Side-chain replacements in a minibinder against YbeY

The target is endoribonuclease YbeY from Succinivibrionaceae.

Target sequence: MQVTIDLQLAAADNSGLPSIEQMQHWAEEALRTAGWTKDSEITVRFVEAFEIQDLNREYRNIDKPTNILSFPFEYPEALFDPESAEEMEGLDTSLLGDLVICKEVLVREAAEQHKTLEEHCAHLIVHGCLHLLGYDHIEDDEAEEMEGLETQILTGMGYADPYLAEKE

Starting binder sequence: QFHPEPPELKAPKSFVATRKKLMVRILKKNGIDVSDENSELKIFPLKDGTFVDVLISNGRQYVDRIYKVQ

Here is the predicted structure of the unmutated complex.
Amino acid sequence: MQVTIDLQLAAADNSGLPSIEQMQHWAEEALRTAGWTKDSEITVRFVEAFEIQDLNREYRNIDKPTNILSFPFEYPEALFDPESAEEMEGLDTSLLGDLVICKEVLVREAAEQHKTLEEHCAHLIVHGCLHLLGYDHIEDDEAEEMEGLETQILTGMGYADPYLAEKE
Amino acid sequence: QFHPEPPELKAPKSFVATRKKLMVRILKKNGIDVSDENSELKIFPLKDGTFVDVLISNGRQYVDRIYKVQ
């Protein structure tokens, strides 16, 4: 299974970001480990704090920047309408959605957690990919399942376990 | 029978434009006659904290399935 990344660089300073090939690898491992077998497409957009703050406010009613927001892409109902069912045969449903990442928060959190930018970005993208597949961490048992997958994916790629690294 | 519509979400224009392009592309790949130039995307919040995207093109509406943002 292969993931295609549509990379959108909308931050003022896009230096130091991982390569698109690295992001493809992280997304592929996340999807594969979660049992996803379809070739998939994901938009990854790096933005300024003001943009993700606007999104966080409008979508989640939290008026402050955050590190990442995940926007699943849900296919138009017309593609599932019985009247158009013949036109929908062989429907391309490869697009999973958008990951919007705040460059400033990514850099700050990596420094605070004593991680490389690559290591922290890998975690955020894996985390976002699991959300696009419908995983959630609102309740404790859901959080344990999702965090367990994140640990499995990241350590399988040679990164540290993000949930055992304590800062003070 | 008129049902009050929820107010449209005021997301950043660049983000809405990106999601519009994606929806247009998928509809075109599946044989539907739409284009970026003749389409407008509106996003509506629902009462349970979920969302729906509505693409308007050539007098037709294409409504996505309900989604949640994390």
């Amino acid at each position: 299974m292969q993931v295609t990344i549509d990379l959108q660089l909308a931050a003022a300073d896009n230096s130091g970001l991982p390569s698109i090939e690295q992001m493809q690898h992280w997304a592929e491992e996340a999807l594969r480990t979660a049992g996803w077998t379809k070739d998939s497409e994901i938009t990854v957009r790096f933005v300024e704090a003001f943009e993700i703050q606007d999104l966080n406010r409008e979508y989640r009613n939290i008026d402050k920047p955050t590190n990442i927001l995940s926007f699943p892409f849900e296919y138009p109902e017309a593609l599932f309408d019985p009247e158009s069912a013949e036109e929908m045969e062989g429907l391309d449903t490869s697009l999973l959605g958008d990951l919007v990442i705040c460059k400033e928060v990514l850099v700050r959190e990596a420094a605070e957690q004593h991680k490389t930018l690559e290591e922290h970005c890998a975690h955020l993208i894996v985390h976002g990919c699991l959300h696009l597949l419908g995983y959630d961490h609102i309740e404790d048992d859901e959080a344990e399942e999702m965090e367990g997958l994140e640990t499995q994916i990241l350590t399988g790629m040679g990164y540290a376990d993000p949930y055992l690294a304590e800062k003070e | 029978q008129f049902h009050p519509e929820p107010p449209e979400l005021k997301a950043p224009k660049s983000f809405v434009a990106t999601r519009k392009k994606l929806m247009v592309r998928i509809l075109k790949k599946n044989g539907i006659d739409v284009s970026d130039e003749n389409s407008e995307l509106k996003i509506f919040p629902l009462k349970d904290g979920t969302f729906v995207d509505v693409l308007i093109s050539n007098g037709r509406q294409y409504v996505d399935r309900i989604y949640k943002v994390q």

All structures and binding outcomes here are computed predictions, and none has been measured.

Variant 1. Replacing L with I at binder position 9 raises predicted affinity. Both side chains rest against target E58 and Y59 from a loop, while binder L27 loses contact with target L79. These contacts don't explain the gain. The variant becomes the current lead.

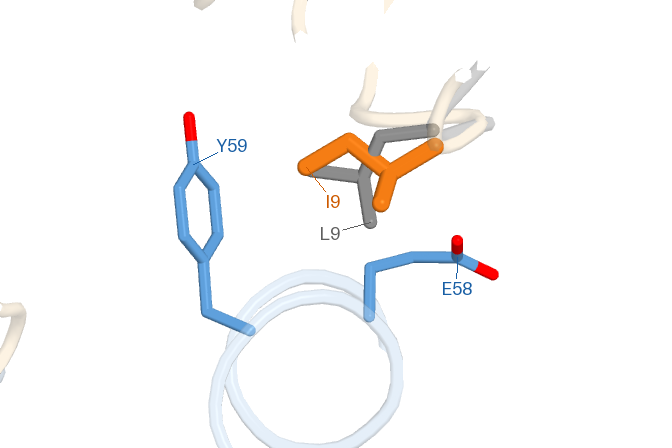
L to I at position 9, with the old side chain gray, the new one orange and target E58 and Y59 blue. Only one of the repeated predictions is pictured each time, with dashes for its possible hydrogen bonds; the text follows the consensus of the predictions, so the two can differ.

Variant 2. With R to N at position 19, in the first helix, the design is predicted to bind far worse. Arginine forms a salt bridge with target D98 and a hydrogen bond to the backbone of target P72. No reliable complex emerges with asparagine, which is neutral and probably too short to do either job.

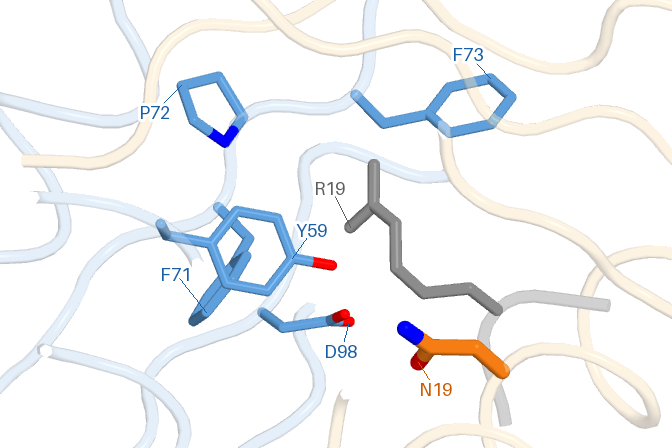
R to N at position 19, near target Y59, F71, P72, F73 and D98.

Variant 3. L to I at position 22 is expected to reduce affinity sharply. Either residue touches target L95, and the small contact shifts elsewhere offer no clear explanation. Isoleucine branches next to the backbone, which may fit poorly at this point in the helix.

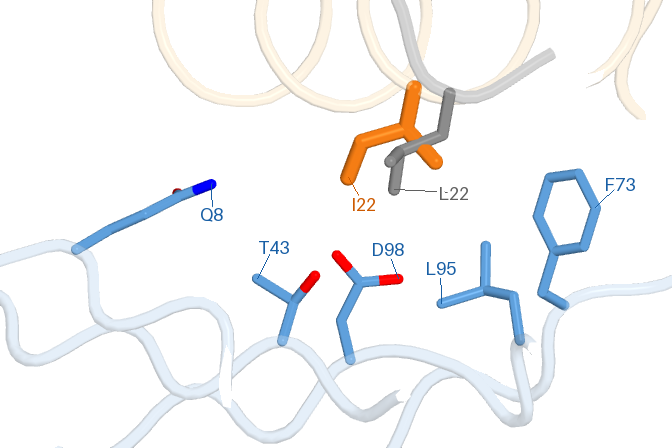
L to I at position 22, with target Q8, T43, F73, L95 and D98.

Variant 4. After I to K at position 9, predicted affinity falls steeply. Isoleucine lies against target E58 and Y59, whereas the lysine variant cannot be placed with confidence. A nearby glutamate is apparently not enough to make a flexible, charged chain a substitute for a hydrophobic one.

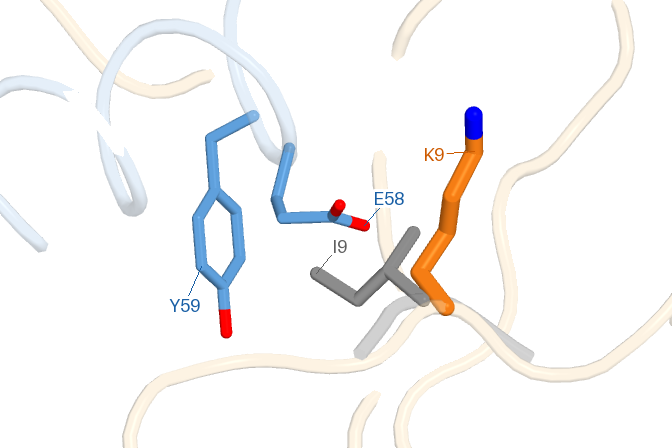
I to K at position 9, beside target E58 and Y59.

Variant 5. Combining M to L at position 23 with F to N at position 51 is expected to give a much weaker binder. Helix residue M23 contacts target F73 and P76, and F51, in the second strand, meets target Y59. Losing either hydrophobic contact could matter, but there is no dependable model of the new complex, and the replacements cannot be separated.

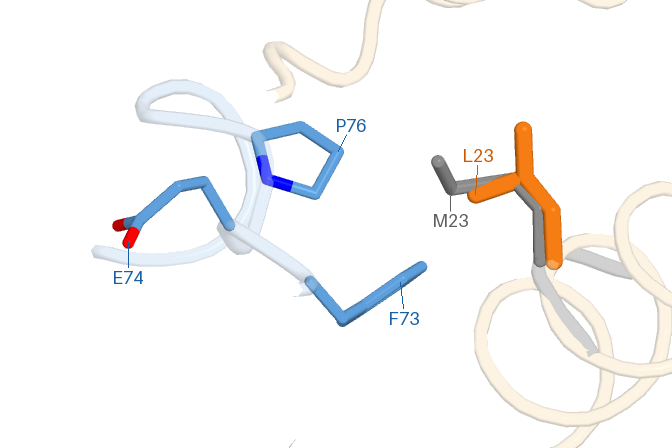
M to L at position 23, with target F73, E74 and P76.

Variant 6. I to F at position 32 is expected to enhance affinity. The isoleucine in this loop only grazes target L79, while phenylalanine settles against both A78 and L79, plausibly burying more hydrophobic surface. Binder T18 also gains a hydrogen bond to target Q8. This is now the current lead, carrying I9 and F32.

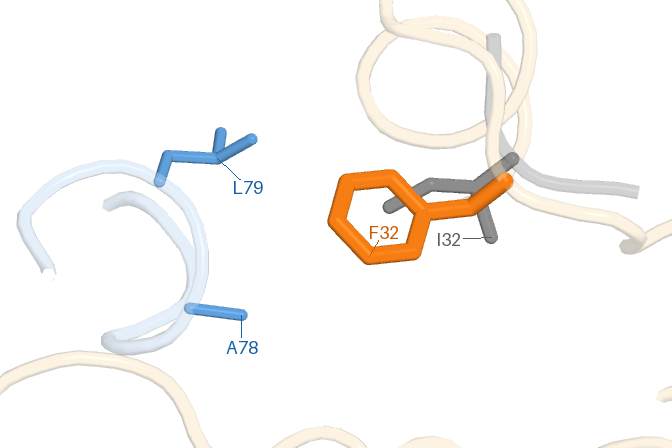
I to F at position 32, beside target A78 and L79.

Variant 7. L to N at position 22 plus R to N at position 65 leaves predicted affinity about the same. N22 still touches target L95 but loses F73. Loop residue N65 keeps the contact with target E74 and the backbone hydrogen bond with Y75, giving up F80 and the salt bridge to E77. Tolerance of asparagine in this pair suggests that isoleucine's problem at 22 is shape. The current lead stays.

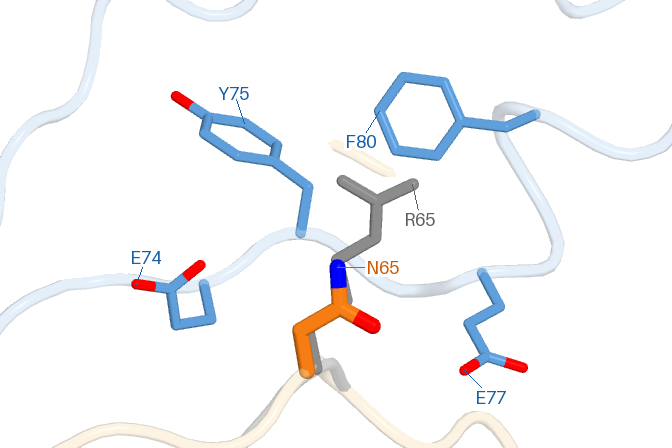
R to N at position 65, with target E74, Y75, E77 and F80.

Variant 8. With I to R at position 9, predicted affinity is far lower. Isoleucine's fit against target E58 and Y59 gives way to an uncertain binding arrangement. Together with the lysine result, this suggests that long, positive side chains suit the site poorly.

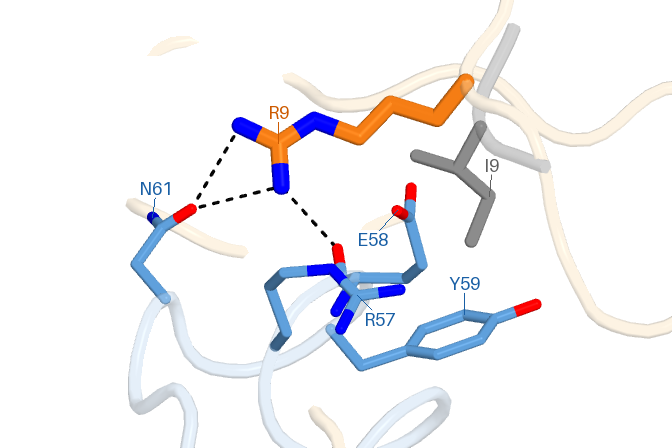
I to R at position 9, near target R57, E58, Y59 and N61.

Variant 9. A design with K to R at position 10 and I to P at position 66 is predicted to bind better. Residue 10 keeps its backbone hydrogen bond to target E58, residue 66 still only brushes target E74, and binder F15 adds a contact with target D98. Both sites are in loops, and proline might stiffen its segment helpfully, but neither replacement can be credited alone. Both join the current lead.

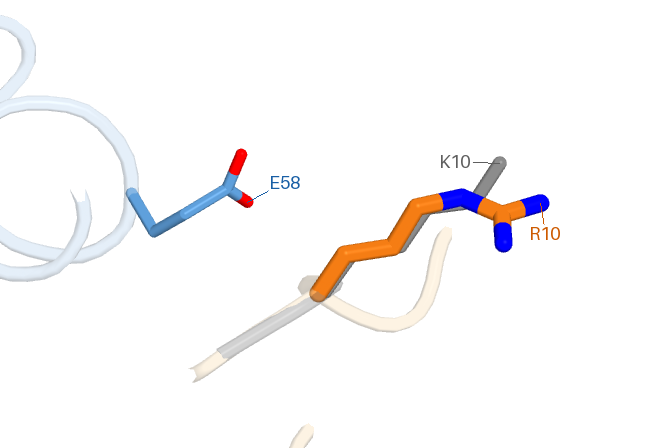
K to R at position 10, beside target E58.

Variant 10. R to F at position 65 makes little difference to predicted affinity. Phenylalanine loses the salt bridge to target E77 but still touches E77 and F80 and keeps the backbone bond with Y75. Binder I26 also loses target F73. As with asparagine, the backbone pairing seems to matter more than charge. The replacement is not kept.

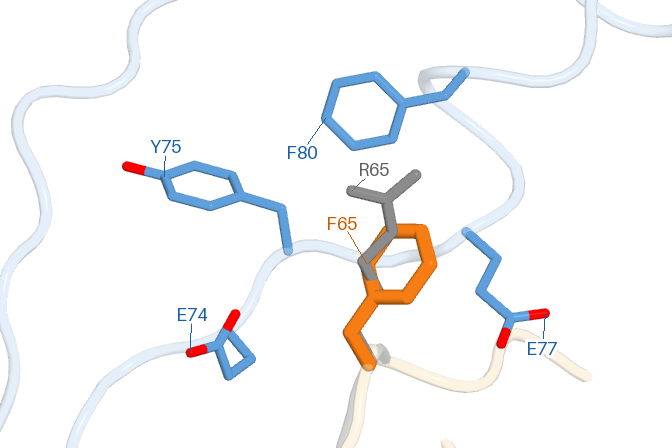
R to F at position 65, with target E74, Y75, E77 and F80.

Variant 11. With I to L at position 9 and N to W at position 30, the design is predicted to bind about equally well. L9 retains target E58 and Y59. Helix residue 30 extends its reach from target L79 to S84, E87, M88 and L91 too, while binder K29 loses its salt bridge to target D92. Returning to leucine may offset a benefit from tryptophan, but that is untested, and neither is kept.

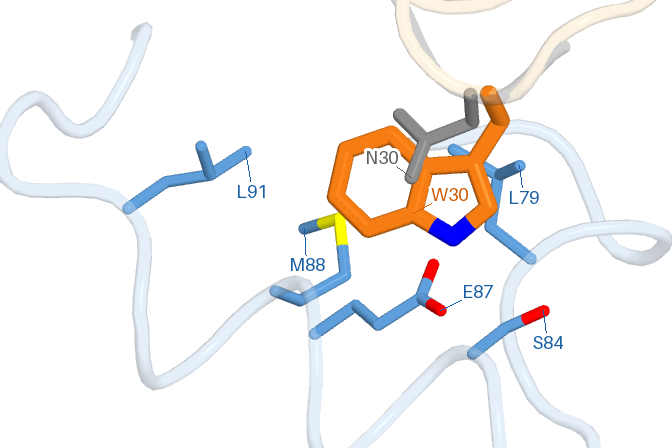
N to W at position 30, near target L79, S84, E87, M88 and L91.

Variant 12. R to L at position 19 lowers predicted affinity. Arginine bonds to the backbone of target F71 and P72 and pairs with D98, whereas leucine merely skims target Y59 and D98. Binder F15 also loses its D98 contact. The missing polar bonds are the likely cost.

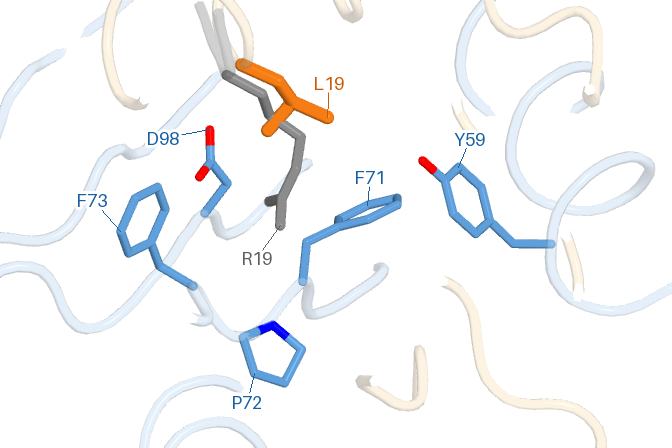
R to L at position 19, with target Y59, F71, P72, F73 and D98.

Variant 13. F to V at position 15 together with V to I at position 69 is expected to reduce affinity greatly. From the helix, F15 reaches target L55, Y59, F71, D98 and V100, of which valine retains only L55. Loop residue 69 keeps target Y59 and F71, and binder S14 gains a hydrogen bond to target E51. Removing the ring is the likelier cause, although the pair does not isolate it.

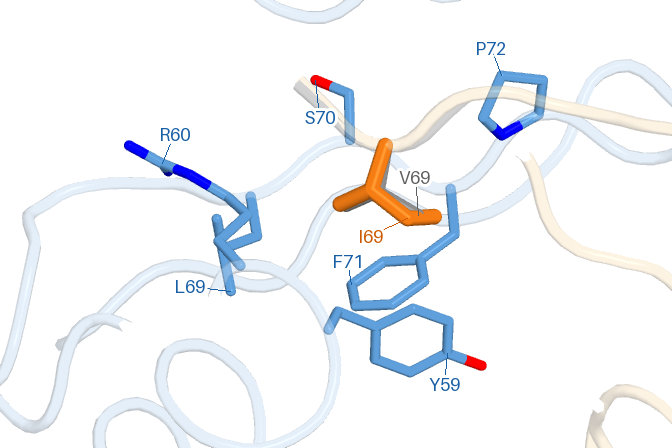
V to I at position 69, near target Y59, R60, L69, S70, F71 and P72.

Variant 14. The variant with R to W at position 19 is expected to be a far weaker binder. Tryptophan lies against target F71, P72, F73 and D98 without arginine's hydrogen bonds or salt bridge. Binder Y67 also loses its hydrogen bond to target Y59 and its contact with P72. Bulk seems unable to replace the polar bonds and may disturb neighbors.

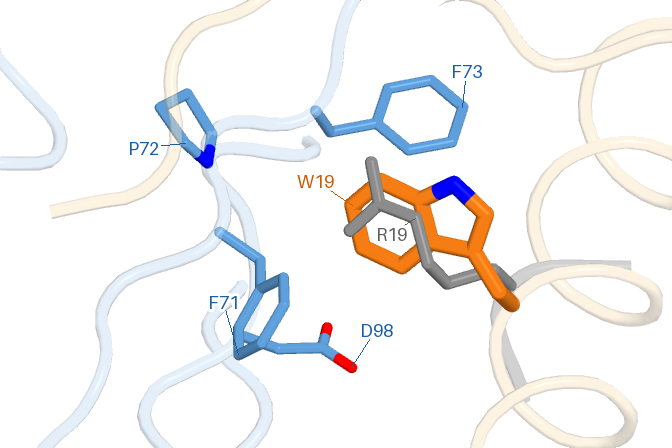
R to W at position 19, with target F71, P72, F73 and D98.

Variant 15. On changing P to Y at position 12, predicted affinity falls a long way. Proline nestles against target E51, D54 and L55, while tyrosine makes only glancing contact with L55 and Y59. Binder A11 picks up target E51, but binder I9 and R10 lose their contacts, suggesting that proline holds this loop in position.

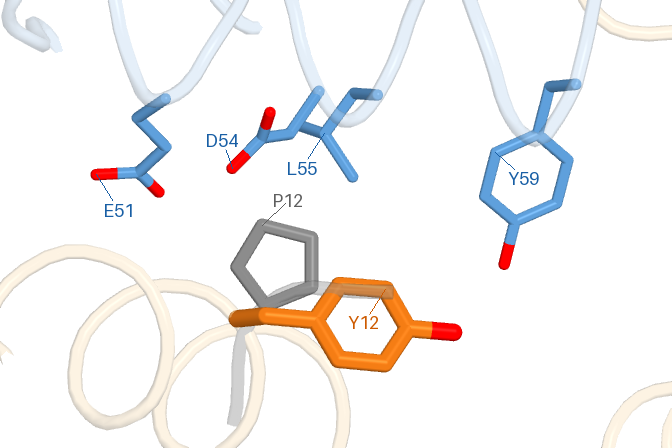
P to Y at position 12, near target E51, D54, L55 and Y59.

Variant 16. With I to A at position 9 and R to F at position 10, the design is predicted to bind much worse. A9 has no consistent contact. F10 now lies against target E58 and Y59 but lacks the backbone hydrogen bond to E58, and binder P12 loses target D54. The loop appears to shift, and either replacement could be responsible.

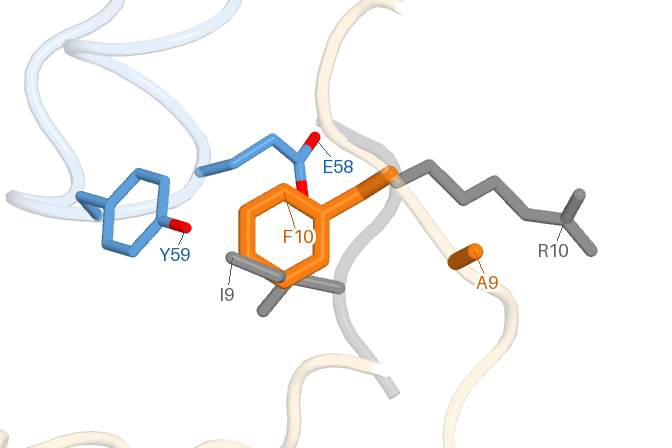
I to A at position 9 and R to F at position 10, beside target E58 and Y59.

The best design overall is variant 9, which carries I9, R10, F32 and P66. It is predicted to bind far better than the start, with a confidently modelled interface.

Final binder sequence: QFHPEPPEIRAPKSFVATRKKLMVRILKKNGFDVSDENSELKIFPLKDGTFVDVLISNGRQYVDRPYKVQ

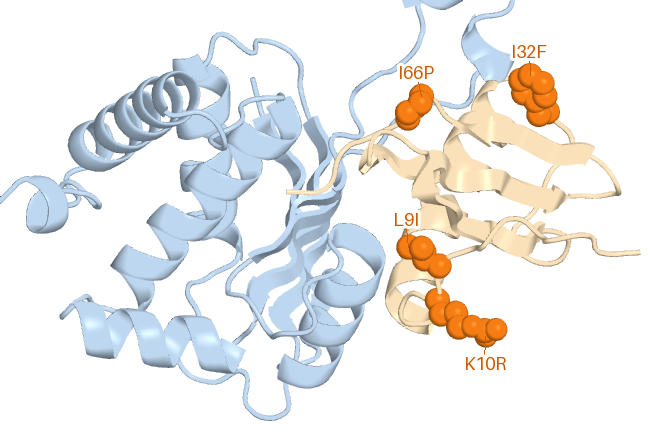
The final complex, with the target pale blue, the binder pale orange and side chains that differ from the start as orange spheres.

For this target, the predictions favor arginine at binder position 19, bonding to target D98 and the backbone of F71 and P72. They also favor isoleucine at 9 against target E58 and Y59, proline at 12 against the helix bearing target L55, and phenylalanine at 32 over target A78 and L79. Paired replacements give less direct support for an aromatic ring at 15, for keeping M23 and F51, and for R10 with P66. Position 65 accepts varied side chains, all retaining the backbone bond to target Y75.

The predictions disfavor long, positive side chains at 9, uncharged substitutes at 19, tyrosine at 12 and isoleucine at 22. A larger side chain that touches more of the target does not necessarily raise predicted affinity.